Side-chain replacements in a nanobody against a DUF6894 protein

The target is a DUF6894 domain-containing protein from Methylobacterium. Its sequence, which may cover a single domain, is: MTRFFFDVCSENERISDLEGSFCGNVGLAYREARQMISQMLSAPNETGFDWTAWWVEVMYPDRTTVFRVPFTMASAAG

The binder is a nanobody (VHH) with this starting sequence: EVQLVESGGGLVQPGGSLTLSCAASGSISEFNLMAWYRQAPGKKRELVAEIKRSGSTKYMDSVKGRFTISRDNAKNSVYLQMNSLRAEDTAVYYCAAVVFSRRTGLDEHWGQGTLVTVSS

Predicted structure:
């Protein structure tokens, strides 16, 4: 079990995950990131916010990046 | 609950100027994005201008060069300076604020709107 951090990012913005989540391994952290994106894309979006240039950056507790998941590649519709 | 209150709308002649204000009940530094939308009668609400937490801005093409979005974190306010106004700018203008939520995606907050009429 390792605590991973799931920041929501674009080129000019970073929304830090201060809480993090425990995952059994990197593969489970990837699944968590994909679930997170799916939930965010499914939420009401009356402003028409465009996620195209956004990604989830998954990190270890020392803030080193493990991987990134673009919102466009995680989309079930996409 | 975050509340947004628009003001500054009114009647103005073509070529004139107005400044819209949007006052927030909480700190606007917590918002990931703030924006102005407008809705003319019989039309869909459309994005006019947005400003991100980073200070990055975007404008719809028809207002580029005429409108300027800005914010003042100390006053918890966002502004829309509208210059060279045209009849097609007539609409109800809405302030919106977005906070990203890991659990639910987007938390969106809307103001009540302020009417801008551009008429001879």

The site on the target includes strand residues such as Val8, Glu13 and Ile15, a helical surface bearing Glu32, Met36 and Met40, and a loop region with Asn45, Glu46, Thr47 and the aromatic Phe49, Trp51 and Trp54. The nanobody meets it with its three variable loops, CDR1 to CDR3, and part of its framework. Numbering runs sequentially along each chain and follows no antibody scheme.

All structures here are computed, so every effect on binding is a prediction rather than a measurement. Each design is made from, and compared with, the best one so far, called the parent.

The first design carries F100W in CDR3, where the binder's Phe100 rests against the target's Ile15, Phe49, Trp51 and Trp54. The replacement is predicted to impair binding. No reliable pose emerges, but tryptophan may be too bulky for a hydrophobic patch already lined with large rings.

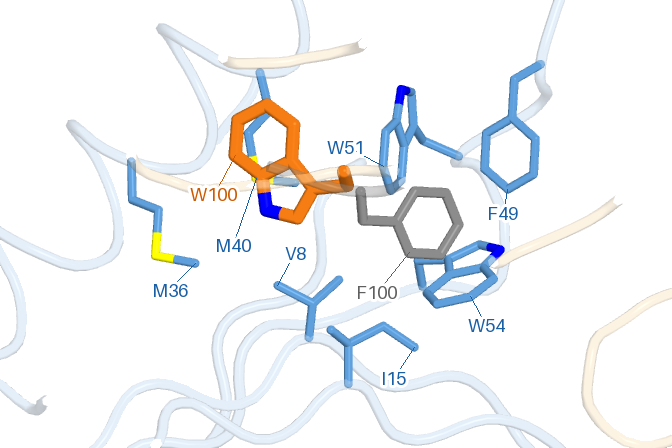
F100W is laid onto the parent's pose, with the old side chain gray, the new one orange and target residues, including Ile15, Phe49, Trp51 and Trp54, blue. Throughout, dashed lines are the polar contacts of just the one model drawn; a bond that most other predictions lack is treated as absent in the text.

The next design combines F100L, at the same patch, with E108R. The binder's Glu108, also in CDR3, lies along the target's Asn45, Glu46 and Thr47, hydrogen bonding to the backbone of the latter two and to the Thr47 side chain. Together the replacements are predicted to impair binding. The new contacts are uncertain and either change could be responsible, though arginine is poorly suited to accepting hydrogen bonds as glutamate does.

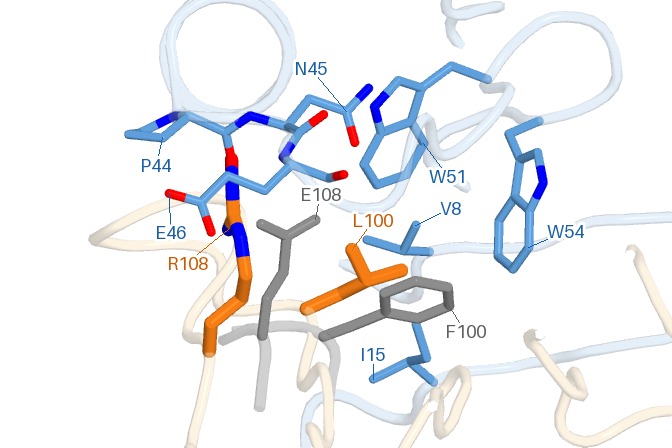
E108R and F100L are shown with target residues including Ile15, Asn45, Glu46 and Trp51.

S54L is then paired with F100W. In CDR2, Ser54 hydrogen bonds to the target's Glu13 through both backbone and side chain, while Phe100 sits on the aromatic patch. This pair is predicted to impair binding, and its pose is unresolved. Since F100W is unfavorable alone, the result says little about leucine.

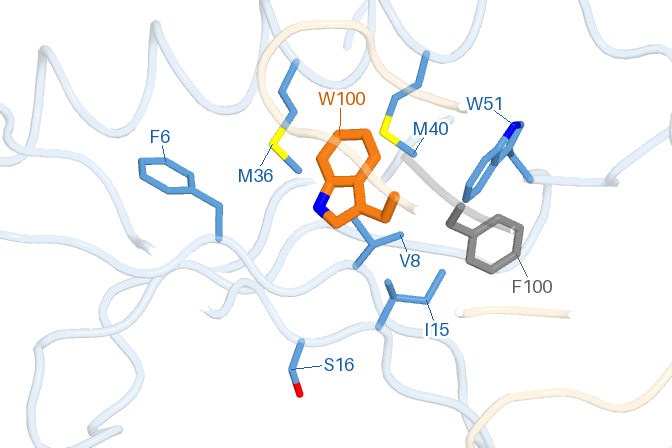
F100W appears among target residues including Val8, Ile15, Met36 and Trp51.

K52H and S54M both alter CDR2, where Lys52 leans on the target's Glu13 and Ser54 hydrogen bonds to it. Predicted binding is about the same, so neither is kept. His52 now hydrogen bonds to Glu13, whereas Met54 finds no lasting partner. The gain may offset the loss, or this contact may simply matter little.

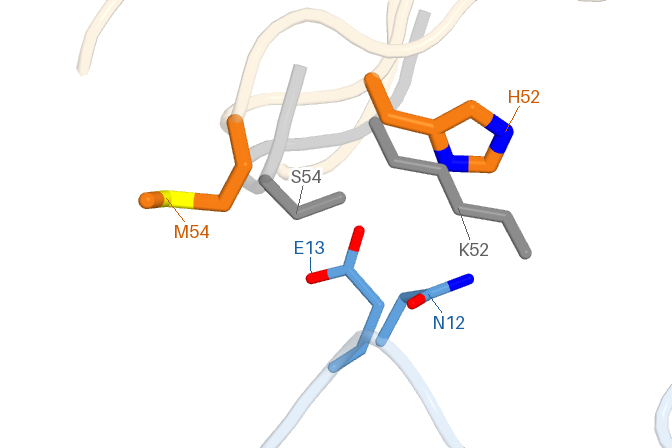
K52H and S54M are shown with the target's Asn12 and Glu13.

G105Y places an aromatic ring in CDR3, where Gly105 only grazes the target's Met40 and Ala43. The design is predicted to leave binding essentially unchanged, and the parent stays. Without a dependable pose, it is unclear where the ring goes.

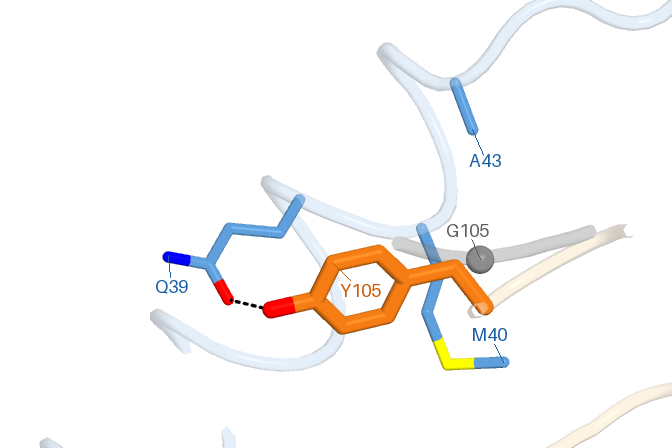
G105Y is shown with the target's Gln39, Met40 and Ala43.

Another design joins K52H to E108N, changing the lysine beside the target's Glu13 and the glutamate bonded to its Glu46 and Thr47. The combination is predicted to impair binding. Its geometry is uncertain, but suspicion falls on E108N because K52H was tolerated in another pairing. Asparagine is shorter and uncharged, and may not reach the same partners.

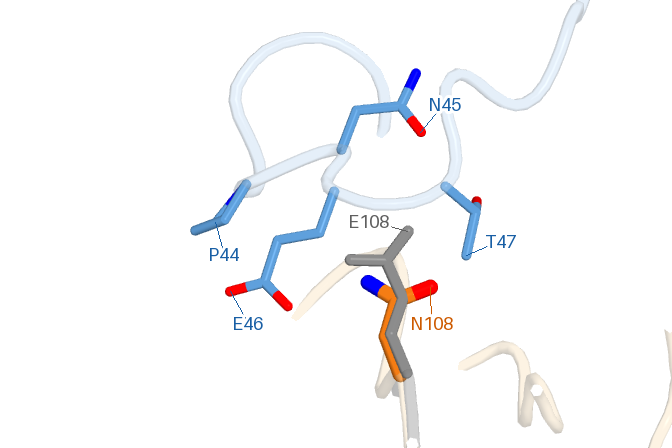
E108N is shown beside the target loop from Pro44 to Thr47.

E108K changes only the glutamate on that target loop, reversing its charge. Lysine is predicted to impair binding. No trustworthy pose is available, but a plausible reason is that backbone NH groups need a hydrogen bond acceptor, and the lysine side chain is a donor.

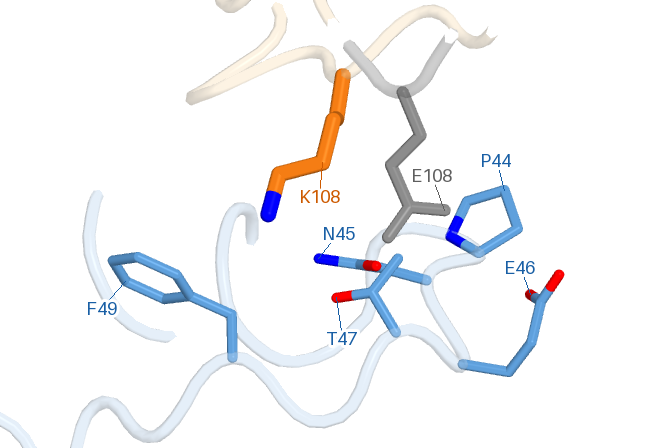
E108K appears with the target's Pro44, Asn45, Glu46, Thr47 and Phe49.

With E108Y, the same hydrogen-bonding glutamate gives way to a neutral aromatic residue. This too is predicted to impair binding, again with no clear pose. Positive charge therefore cannot be the whole problem, and a bulky ring with a hydroxyl is probably a poor mimic of a carboxylate.

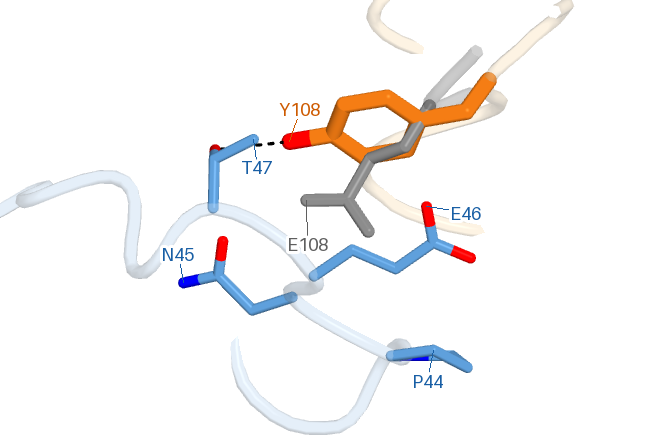
E108Y is drawn with the target's Pro44, Asn45, Glu46 and Thr47.

S54R and L106D come together next. Ser54 bonds to the target's Glu13, and Leu106 in CDR3 lies against its Trp51. The replacements are predicted to impair binding. Their effects cannot be separated and the pose is in doubt, but putting a charged aspartate against an aromatic surface could cost it favorable contact with water.

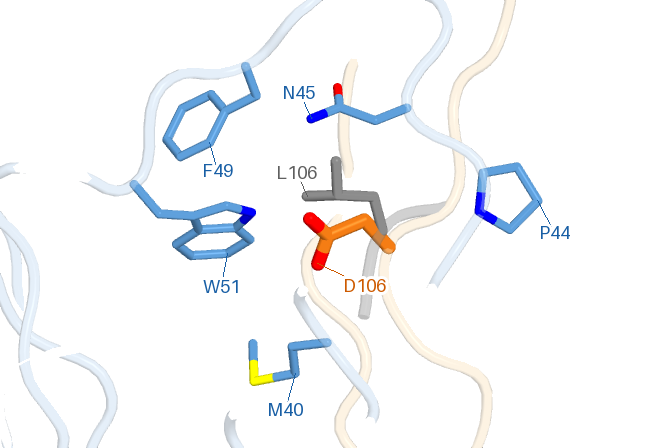
L106D is laid onto the parent's pose near target residues including Asn45, Phe49 and Trp51.

S54Y is combined with T104V, replacing the serine bonded to the target's Glu13 and a CDR3 threonine that brushes its Ala43. Little change in binding is predicted, and the starting design remains the parent. Tyr54 makes no consistent contact, and Val104 only skims the target's Met40 and Ala43. The hydrogen bonds of Ser54 thus appear dispensable.

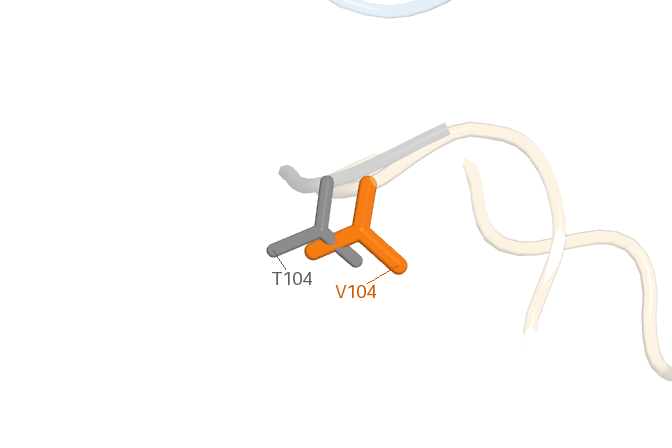
T104V is shown with no target residue close enough to be drawn.

The following design makes F100V and R102L in CDR3. Phe100 occupies the aromatic patch. Arg102 lies against the target's Phe6, Asp17 and Met36, forms salt bridges with Asp17 and Glu32, and hydrogen bonds to Ser21. The pair is predicted to improve binding greatly, and this design becomes the parent.

Val100 keeps the partners that phenylalanine had, while Leu102 gives up the salt bridges and settles against the target's Val8, Ile15, Asp17 and Met36. Elsewhere, the binder's Asn32 gains a hydrogen bond to Glu13, and its Val98 now meets Thr47 and Phe49. Smaller nonpolar side chains may let the nanobody seat more closely, and exposed salt bridges often contribute little because water competes for the charges. Neither replacement can be credited alone.

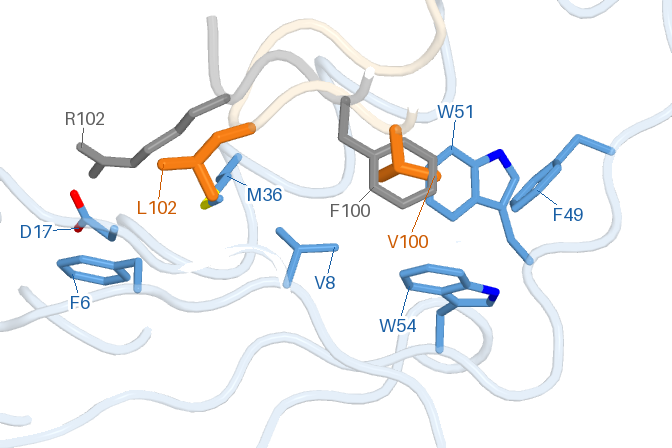
R102L and F100V are shown with target residues including Val8, Asp17, Met36, Phe49 and Trp51.

On this parent, L33I accompanies E108T. Leu33 in CDR1 touches the target's Phe49, and Glu108 retains its hydrogen bonds to the target loop, although it lies near the like charge of Glu46. The design is predicted to impair binding severely. Ile33 still meets Phe49, but Thr108 hardly reaches Glu46 and Thr47. The lost hydrogen bonds are the likelier cause, apparently outweighing any relief from repulsion.

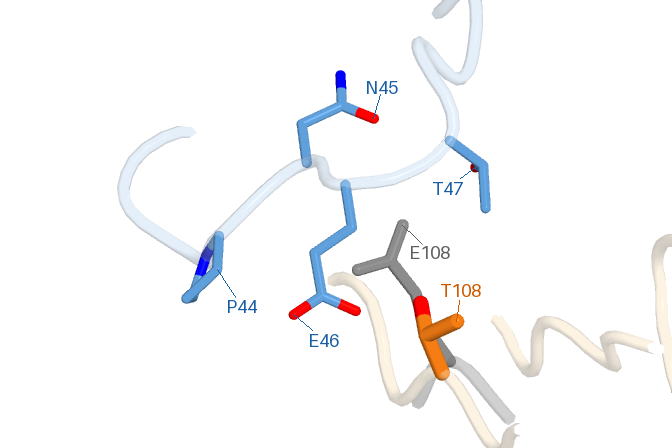
E108T is shown alongside target residues Pro44 to Thr47.

K52R and L106I replace a lysine that now only brushes the target's Glu13 and a leucine resting on its Asn45, Phe49 and Trp51. Binding is predicted to stay about level, so the parent is retained. Arg52 makes only glancing contact with Glu13 and Trp54, and Ile106 keeps the leucine's partners. Preserving the chemistry at both positions seems to preserve the interface.

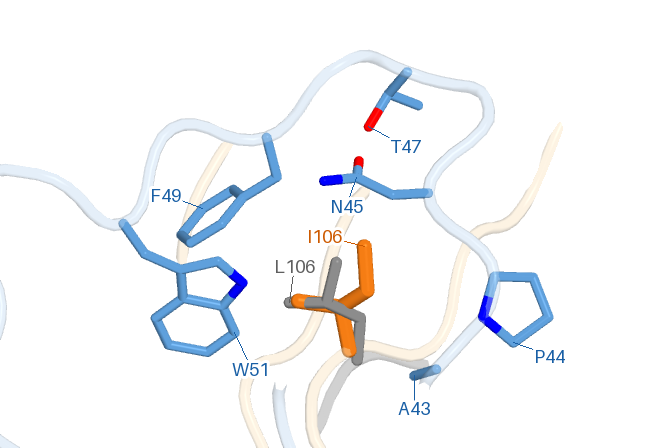
L106I appears with target residues including Asn45, Phe49 and Trp51.

N32V changes the CDR1 asparagine that hydrogen bonds to the target's Glu13. Valine is predicted to improve binding and is carried forward. It loses the hydrogen bond but fits against both Glu13 and Phe49. Extending the nonpolar contact around the target's Phe49 is probably worth more than the polar bond it displaces.

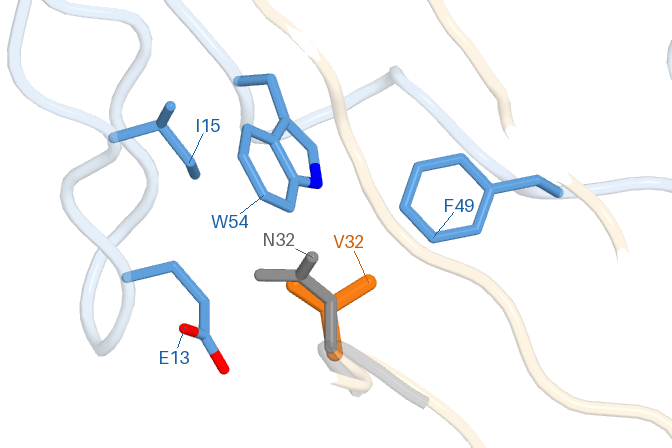
N32V is shown with the target's Glu13, Ile15, Phe49 and Trp54.

T104Y and G105M enlarge neighboring CDR3 residues. Thr104 and Gly105 both lightly touch the target's Met40 and Ala43, and the glycine also grazes Trp51. These replacements are predicted to impair binding sharply. Tyr104 has no stable contact, and although Met105 reaches the target's Gln39 and Met40, the binder's Leu102 loses its hold on Met36. The added bulk may push CDR3 out of position.

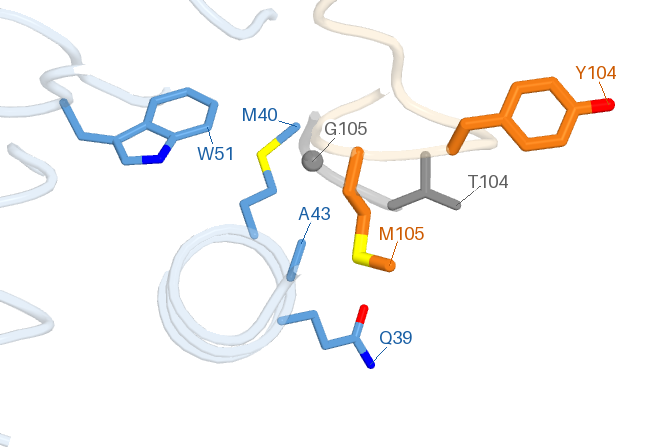
G105M and T104Y are drawn with the target's Gln39, Met40, Ala43 and Trp51.

G105I alters that lightly touching glycine alone. It is predicted to impair binding by a wide margin. Ile105 rests on the target's Ala43, but the binder's Leu102 and Arg103 both lose their packing against Met36. Glycine may provide the clearance or backbone flexibility that this arrangement of CDR3 needs. Because G105Y was neutral in the starting design, that need seems to depend on the surrounding sequence.

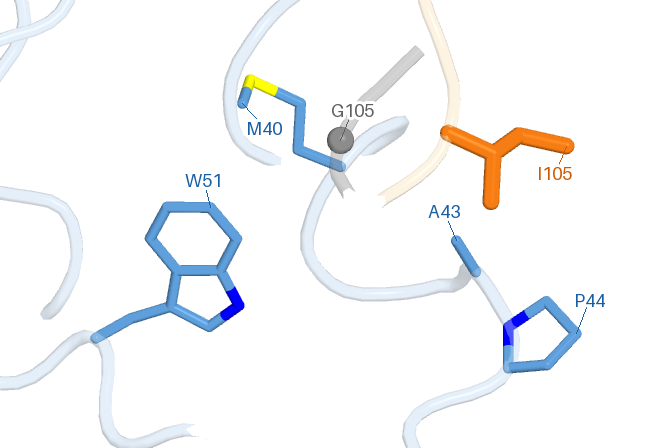
G105I is shown with the target's Met40, Ala43, Pro44 and Trp51.

E108S puts a small polar residue in place of the glutamate bonded to the target's Glu46 and Thr47. The replacement is predicted to impair binding. Ser108 keeps only a faint contact with Thr47, presumably because its hydroxyl is held too far from the loop to hydrogen bond.

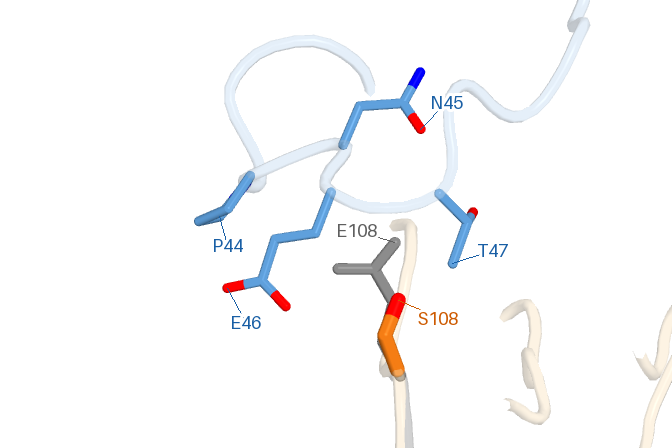
E108S appears beside the target's Pro44, Asn45, Glu46 and Thr47.

S101V replaces a CDR3 serine that just brushes the target's Met40. This design is predicted to improve binding, and the valine is kept. Val101 touches Met40 just as lightly, so the contacts do not explain the gain. One possibility is that the branched side chain steadies the shape of CDR3.

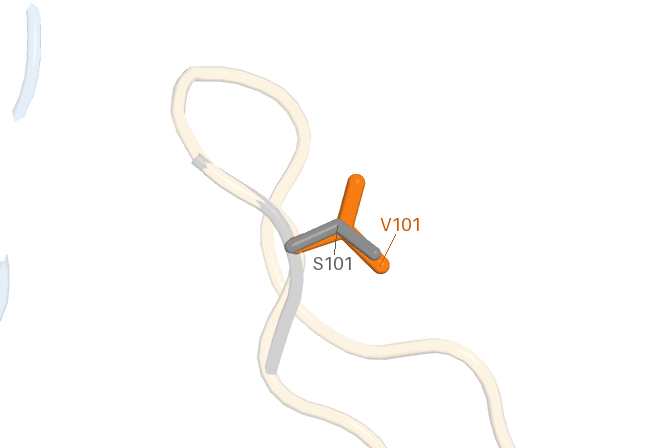
S101V is shown without target residues, as none is near enough to be drawn.

That design is the best overall. It carries N32V, F100V, S101V and R102L, which together are predicted to improve binding greatly over the start. Its sequence is: EVQLVESGGGLVQPGGSLTLSCAASGSISEFVLMAWYRQAPGKKRELVAEIKRSGSTKYMDSVKGRFTISRDNAKNSVYLQMNSLRAEDTAVYYCAAVVVVLRTGLDEHWGQGTLVTVSS

Its interface is modeled with confidence. Around the nonpolar contacts, the binder's Arg53 forms a salt bridge with the target's Glu13. The binder's Arg103 pairs with Glu32 and hydrogen bonds to Ser21, target residues that Arg102 engages in the starting design.

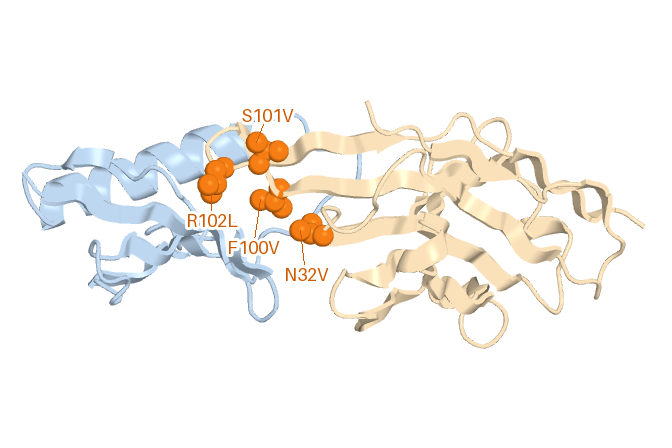
The whole final complex has the target in pale blue and the binder in pale orange, with side chains that differ from the start as orange spheres.

Against this target, the predictions favor compact hydrophobic side chains over the surface formed by Val8, Ile15, Met36, Phe49, Trp51 and Trp54. In the binder, these are Val100 and Leu102, supported as a pair, and Val32, accompanied by Leu33, Val98 and either leucine or isoleucine at 106. Valine is also favored at 101 despite making little contact. The target loop from Asn45 to Thr47 calls for hydrogen bonds, supplied by the binder's Glu108 with Tyr37 and Trp110 of the framework. Every design that replaces Glu108 is predicted to impair binding, suggesting that both its reach and its carboxylate matter.

Binder positions 52 and 54 appear more tolerant, though no replacement there brings a predicted gain. The predictions argue against tryptophan at 100, against added bulk at 105 in the later parent and, more tentatively, against a negative charge at 106.